The target is a Thiomicrorhabdus cAMP-binding protein, of the family that includes the catabolite gene activator and the regulatory subunit of cAMP-dependent protein kinases.

Target sequence: MPATKKIINSVLGQDLSEEECKVLAKVVKTKKLAKGDILFDAGSQDETLYILVSGKLEVLKMLTADKSLSIDILKEGSMTGELSFLDGNPHSMRLVAKKDSEVLMLQRAAFEELIETDSYLTFNVMRSILRYSHKLQRKMNAKYLEMHRMIQNQYTAQY

Starting binder sequence: MSEERRREFRRRFRRELRKIRSQRREVNNLISSGSDPDDVQEASDELEELEDEFLRLFSDFSRSR

Predicted structure:
């Protein structure tokens, strides 16, 4: 499948025209992962936005070097790594392929070059990333509130 | 689009992105410290406002294709 169609079918493509996806496709790279491969590890710094084209990625919070907690499983079309791409900070989670997978990679440096040549595309890409990031933050906040309520109910029941 | 306008766009783009990055870090810090959910929500609302302002500020650039 051409990279253009892979972008169109992703959450990133929901805010982009087909022509914009064609331009973006010229600067993304692809990577294939075998089941069990680590896409990126906690603490690594690559300033890269990833789009899962096919397969599944598991999001792991590392508790120790050999113990982890599964936080989420990403489906085809999902973005990941957007916060490292936006912030430049190291990734906070390990991502592991749960089956043979393919990702697209948009490196921050390539995106910065697009600001020079295709400024309105870069605004639309940022709009897509921010909308996605906003949805994720709202889901995290809701989960945090539910966990906080459960803890309070436990303490109240004890007393 | 003029070269001066492109340079102004890039400066504003990066400035507003830095504000968003700083506020997102604040939200995450509040969560990691176990803060009151109301404080987390308030910080998250501020983050949403910064993101909305970013989108409003640069919509004119997008329209000047």

Every structure and every effect on binding described here comes from computation, not from experiment.

What happens with L47->E, at a leucine in the binder's second helix that only grazes the target's Q137?

Predicted binding is weaker than for the starting design, which remains the reference, the best design so far. The variant cannot be placed reliably on the target. So marginal a contact hardly explains this, though a charge here may disturb packing between the binder's own helices.

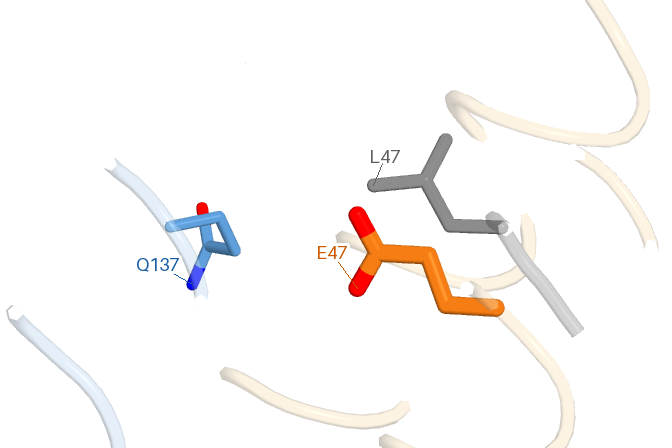
L47->E beside the target's Q137, with the old side chain gray, the new one orange and target residues blue. In every panel, a dashed line is a polar contact in that particular model; the text follows the consensus of the predictions, so the two can differ.

How does the binder fare with R24->E and E48->Y? R24, in its first helix, rests on the target's L83 and hydrogen-bonds to S133, while E48, in the second, meets the target's H134 and forms a salt bridge with R138.

The pair weakens predicted binding and is dropped. No dependable pose emerges. Reversing a charge near the target's acidic D87 could be costly, as could a bulky ring at 48, but the trial cannot separate them.

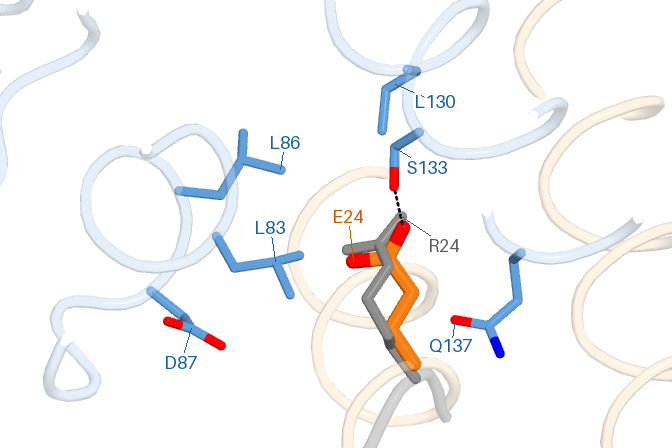
R24->E with the target's L83, D87, S133 and neighboring residues.

And if E48->D shortens that same acid, while L55->F enlarges a second-helix leucine lying against the target's F123 and R127?

Predicted binding is about the same, so the reference stands. D48 keeps the contact with H134 and the salt bridge. F55 trades F123 for the target's L130, and the binder's F9 picks up F123, suggesting that hydrophobic contact is redistributed without net gain.

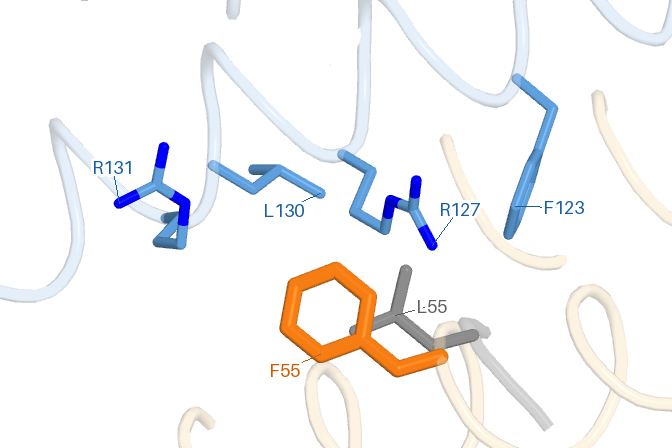
L55->F among the target's F123, R127, L130 and R131.

What does M1->S do at the binder's N-terminus, where methionine brushes the target's S119?

It leaves predicted binding essentially unchanged and is not kept. The serine makes no lasting contact with the target, and a loose chain end probably had little to lose.

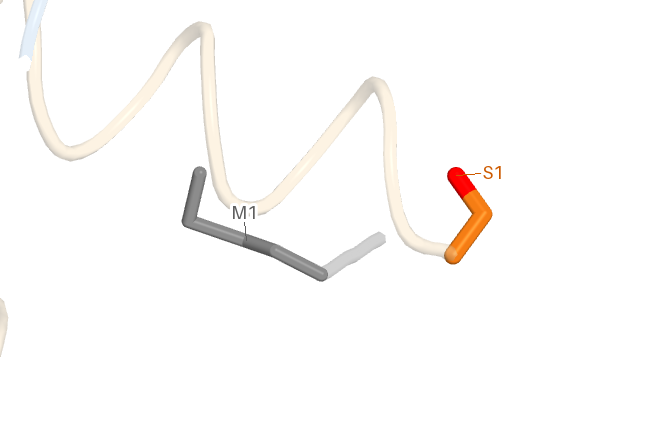
M1->S, with the old binder overlaid on the new pose and no target residue near enough to draw.

What comes of G34->Y with R65->Q? G34, in the loop between the binder's helices, hydrogen-bonds through its backbone to the target's Y144, and the C-terminal R65 leans on the target's Y120.

Predicted binding hardly moves, and neither swap is adopted. Y34 only skims the target's L63, Y144 and M147, Q65 loses steady contact, and the binder's R24 switches its hydrogen bond from S133 to Q137. The new ring seems to find no pocket to fill.

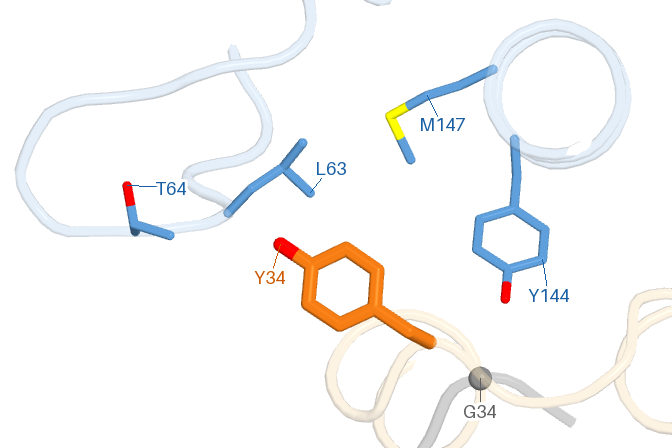
G34->Y near the target's L63, T64, Y144 and M147.

Does it matter if M1->P replaces the methionine near the target's S119, and S22->A a first-helix serine with no steady target contact?

Predicted binding stays level, and the reference is retained. Neither new residue engages the target, which probably explains the indifference. Elsewhere, the binder's R14 and R24 gain polar contacts with the target's E116 and Q137, while its F13 leaves M126.

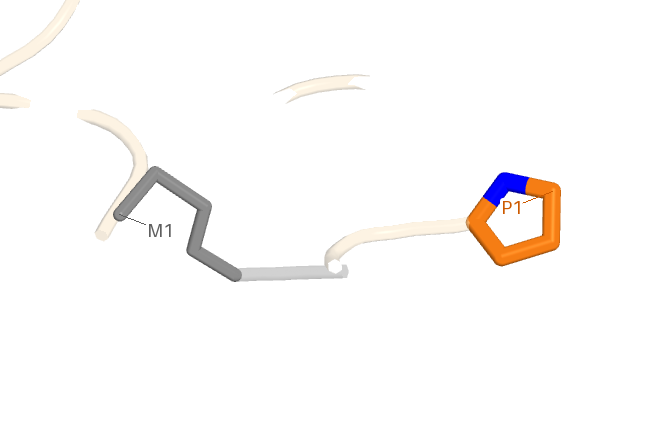
M1->P, with the old binder overlaid on the new pose and the target too distant to draw.

What about I31->M with E48->Q? I31, late in the binder's first helix, touches the target's Y144, and E48 has its contacts with H134 and R138.

Predicted binding is stronger, and this design becomes the reference. M31 spreads across the target's M140, N141 and Y144, as a long, flexible side chain can. Q48 stays on H134 without the salt bridge, so that bridge appears dispensable. Wider packing is a plausible source of the gain, but neither swap is tested alone.

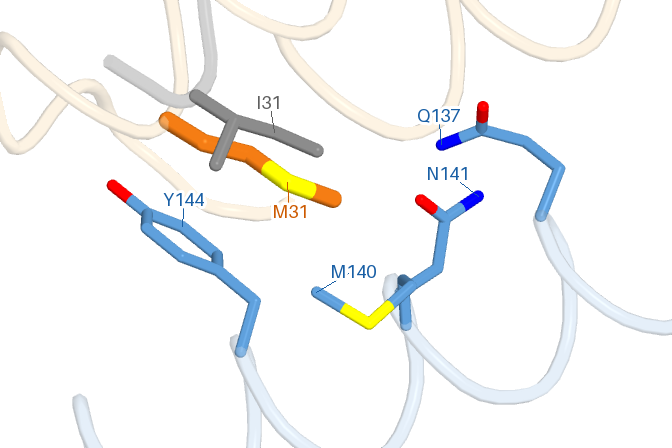
I31->M against the target's Q137, M140, N141 and Y144.

How do S35->L and Q41->H turn out? The binder's loop residue S35 makes a backbone hydrogen bond to the target's Y144, and Q41, in the second helix, lightly touches the target's N141.

Predicted binding is much weaker, and both are discarded. The model finds no convincing arrangement of the complex. A backbone bond needs no particular side chain, but leucine might reshape the loop that presents it. H41 may also contribute.

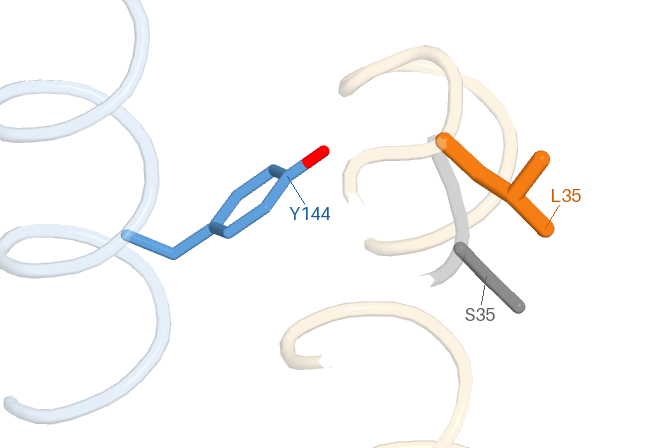
S35->L beside the target's Y144.

What is the effect of G34->D, at a loop glycine that in the current reference only brushes the target's Y144?

There is no real change in predicted binding, so glycine stays. Aspartate touches Y144 just as faintly. Farther away, the binder's R10 and R65 gain the target's I115 and Y120, while its S59 loses F123. Given the earlier tyrosine, position 34 looks tolerant.

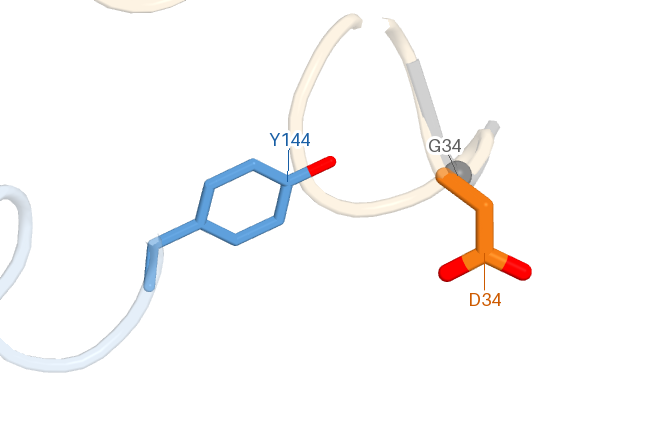
G34->D near the target's Y144, with the old binder overlaid on the new pose.

What follows from S35->H and P37->L? S35 supplies its backbone bond to the target's Y144, and P37, at the start of the binder's second helix, nestles against Y144, L145 and H148.

Predicted binding falls sharply, and the pair is rejected. The binder's placement becomes uncertain. Both swaps put larger residues around the turn, and either might spoil its fit against Y144.

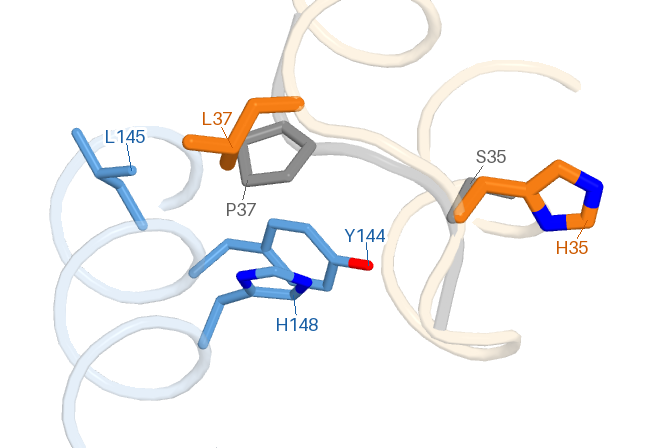
P37->L and S35->H by the target's Y144, L145 and H148, with the variant overlaid on the earlier design's pose.

Suppose P37->K changes that proline on the target's Y144, L145 and H148, while R63->I replaces a late second-helix arginine with no steady target contact?

The result is much weaker predicted binding, and the reference holds. K37 reaches L145 and H148 but loses Y144, and I63 stays off the target. The binder's R24 gains hydrogen bonds to the target's Q137 and S133 backbone. Losing proline's compact ring is the likelier cause, though it is not isolated here.

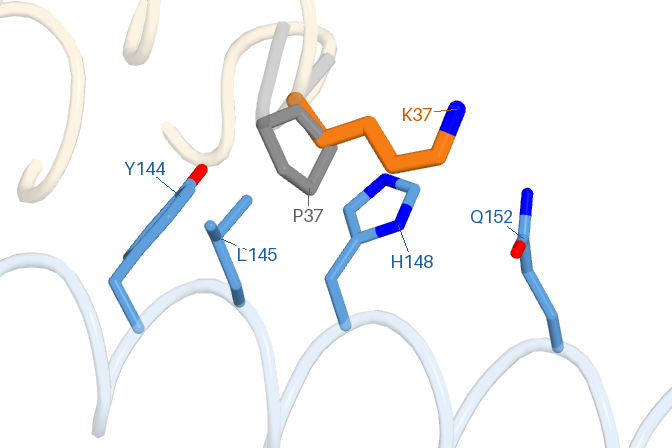
P37->K with the target's Y144, L145, H148 and Q152.

What do R10->L and R24->P do in the binder's first helix, where R10 forms a salt bridge with the target's E116 and R24 contacts L83 and S133?

They make predicted binding far weaker and are not carried forward. No trustworthy pose remains. Leucine cannot pair with an acid, and proline in mid-helix breaks backbone hydrogen bonding, so either could be responsible.

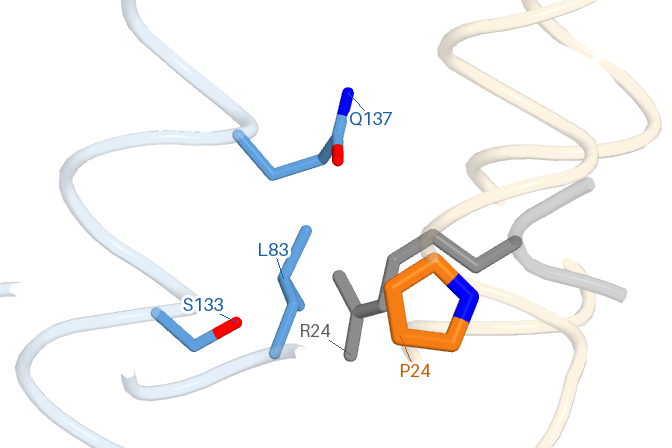
R24->P near the target's L83, S133 and Q137.

How does P37->T fare on its own, at the proline that sits against the target's Y144, L145 and H148?

Predicted binding is weaker, so proline is kept. Threonine touches the same residues, but the binder shifts: its M1, F9 and R10 gain the target's Y120, S119 and I115, respectively, and its S62 loses Y120. All the replacements tried fit the idea that proline's rigidity sets the start of the helix and helps position the binder.

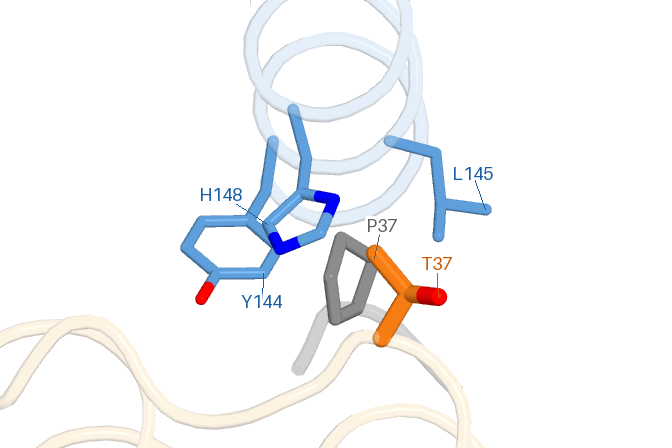
P37->T at the target's Y144, L145 and H148, with the old binder overlaid on the new pose.

What does F54->L bring, at a second-helix phenylalanine pressed against the target's M126 and L130?

Predicted binding is much stronger, making this the new reference. L54 itself touches only M126, but other binder residues gain: L55 reaches M126, E51 hydrogen-bonds to the target's S133, and F13 meets R108. The ring may have been too bulky, with leucine letting its neighbors settle closer while keeping the patch hydrophobic.

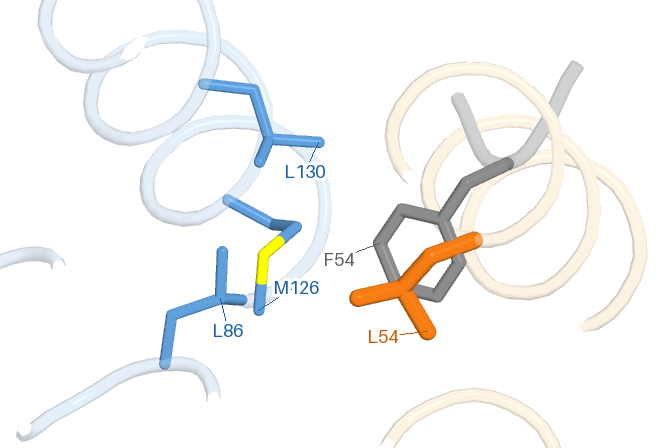
F54->L against the target's L86, M126 and L130.

What happens when N28->E, at a first-helix residue without steady target contact, accompanies S35->Y, at the loop serine whose backbone bonds to the target's Y144?

Predicted binding drops steeply, and both swaps are set aside. The complex has no well-defined pose. Every larger residue tried at 35 has come with a heavy loss, suggesting that the turn needs a small one, though a second swap was always present.

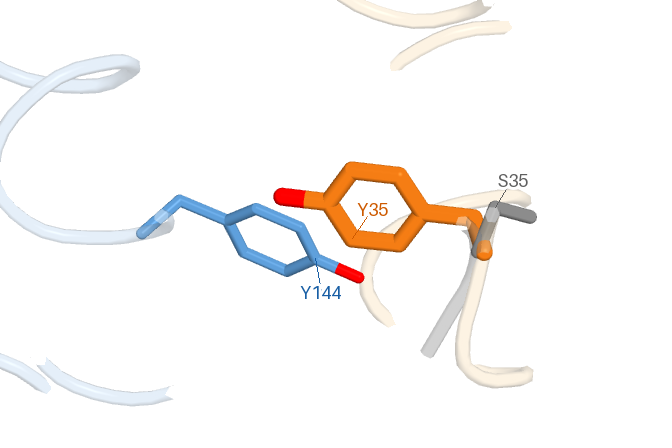
S35->Y beside the target's Y144, with the variant overlaid on the earlier design's pose.

And S59->R with S62->A, late in the binder's second helix, where S59 touches the target's F123 and S62 touches S119 and Y120?

Together they strengthen predicted binding, and both enter the reference. Each keeps the same partners, while the binder's F13 loses the target's R108, so the contacts alone do not explain the gain. Arginine's long chain may cover the F123 ring better, and both residues favor a helix more than serine does.

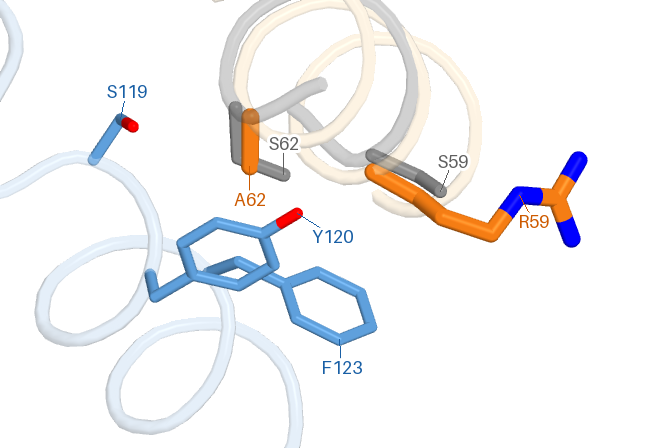
S62->A and S59->R with the target's S119, Y120 and F123.

Where do A62->I and R65->S lead, given that the binder's A62 sits on the target's S119 and Y120 and its terminal R65 grazes S119?

Predicted binding is weaker, and the reference is unchanged. I62 adds the target's F123, but the binder's F61 loses S119, and S65 has no stable contact. The branched isoleucine may crowd this end of the helix. Replacing R65 was tolerated in an earlier pair, which points tentatively to position 62.

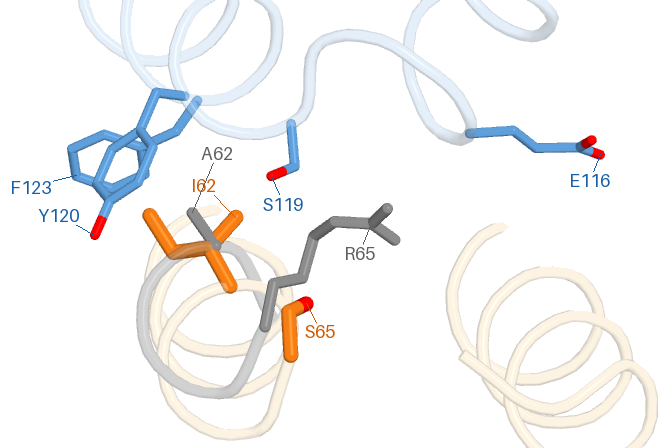
A62->I and R65->S near the target's E116, S119, Y120 and F123.

What is the outcome of S44->N and E51->Y in the binder's second helix? S44 hydrogen-bonds to the target's N141, while E51 lies on L130 and hydrogen-bonds to S133 and H134.

Predicted binding weakens, and neither swap is kept. N44 preserves its bond, but Y51 merely rests on L130 and S133. The binder's R21 also loses a bond to the target's G88 backbone, while its F61 gains E116. Losing glutamate's hydrogen bonds is a plausible cause, though N44 may share the blame.

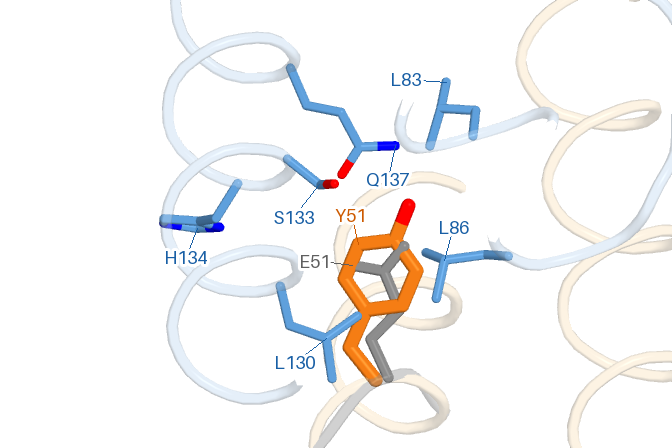
E51->Y among the target's L130, S133, H134 and nearby residues.

The best design overall carries I31->M, E48->Q, F54->L, S59->R and S62->A. Its predicted binding is much stronger than the starting design's, and its interface is modelled with confidence.

Final binder sequence: MSEERRREFRRRFRRELRKIRSQRREVNNLMSSGSDPDDVQEASDELQELEDELLRLFRDFARSR

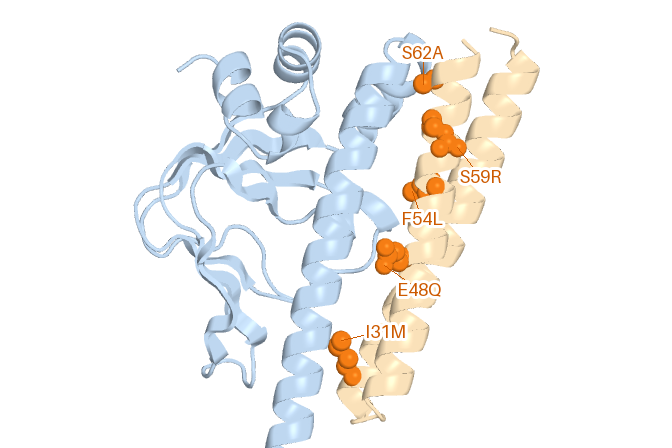
The whole final complex, with the target pale blue, the binder pale orange and the changed side chains as orange spheres.

So what does this target want from a binder?

The predictions favor hydrophobic side chains of fitting size over the target's F123, M126 and L130. The binder's L54, L55 and F58 cover this patch, and leucine in place of phenylalanine at 54 is the clearest single gain. Nearby, they favor arginine at 59 with a small alanine at 62, tested only as a pair.

Around the target's Y144, they favor proline at binder position 37, a small serine at 35, and a flexible methionine at 31, which arrived together with a neutral glutamine at 48. Polar contacts complete the modelled interface: the binder's E51 bonds to S133 and H134, its S44 to N141, and its R6, R10, R21 and R24 face the target's acidic E116 and D87.

Binder positions 1, 22 and 34 appear forgiving. The predictions argue against replacing P37 or putting an acid at 47 and, on the less certain evidence of paired swaps, against bulk at 35 or 62, tyrosine at 51, and an acid or proline at 24.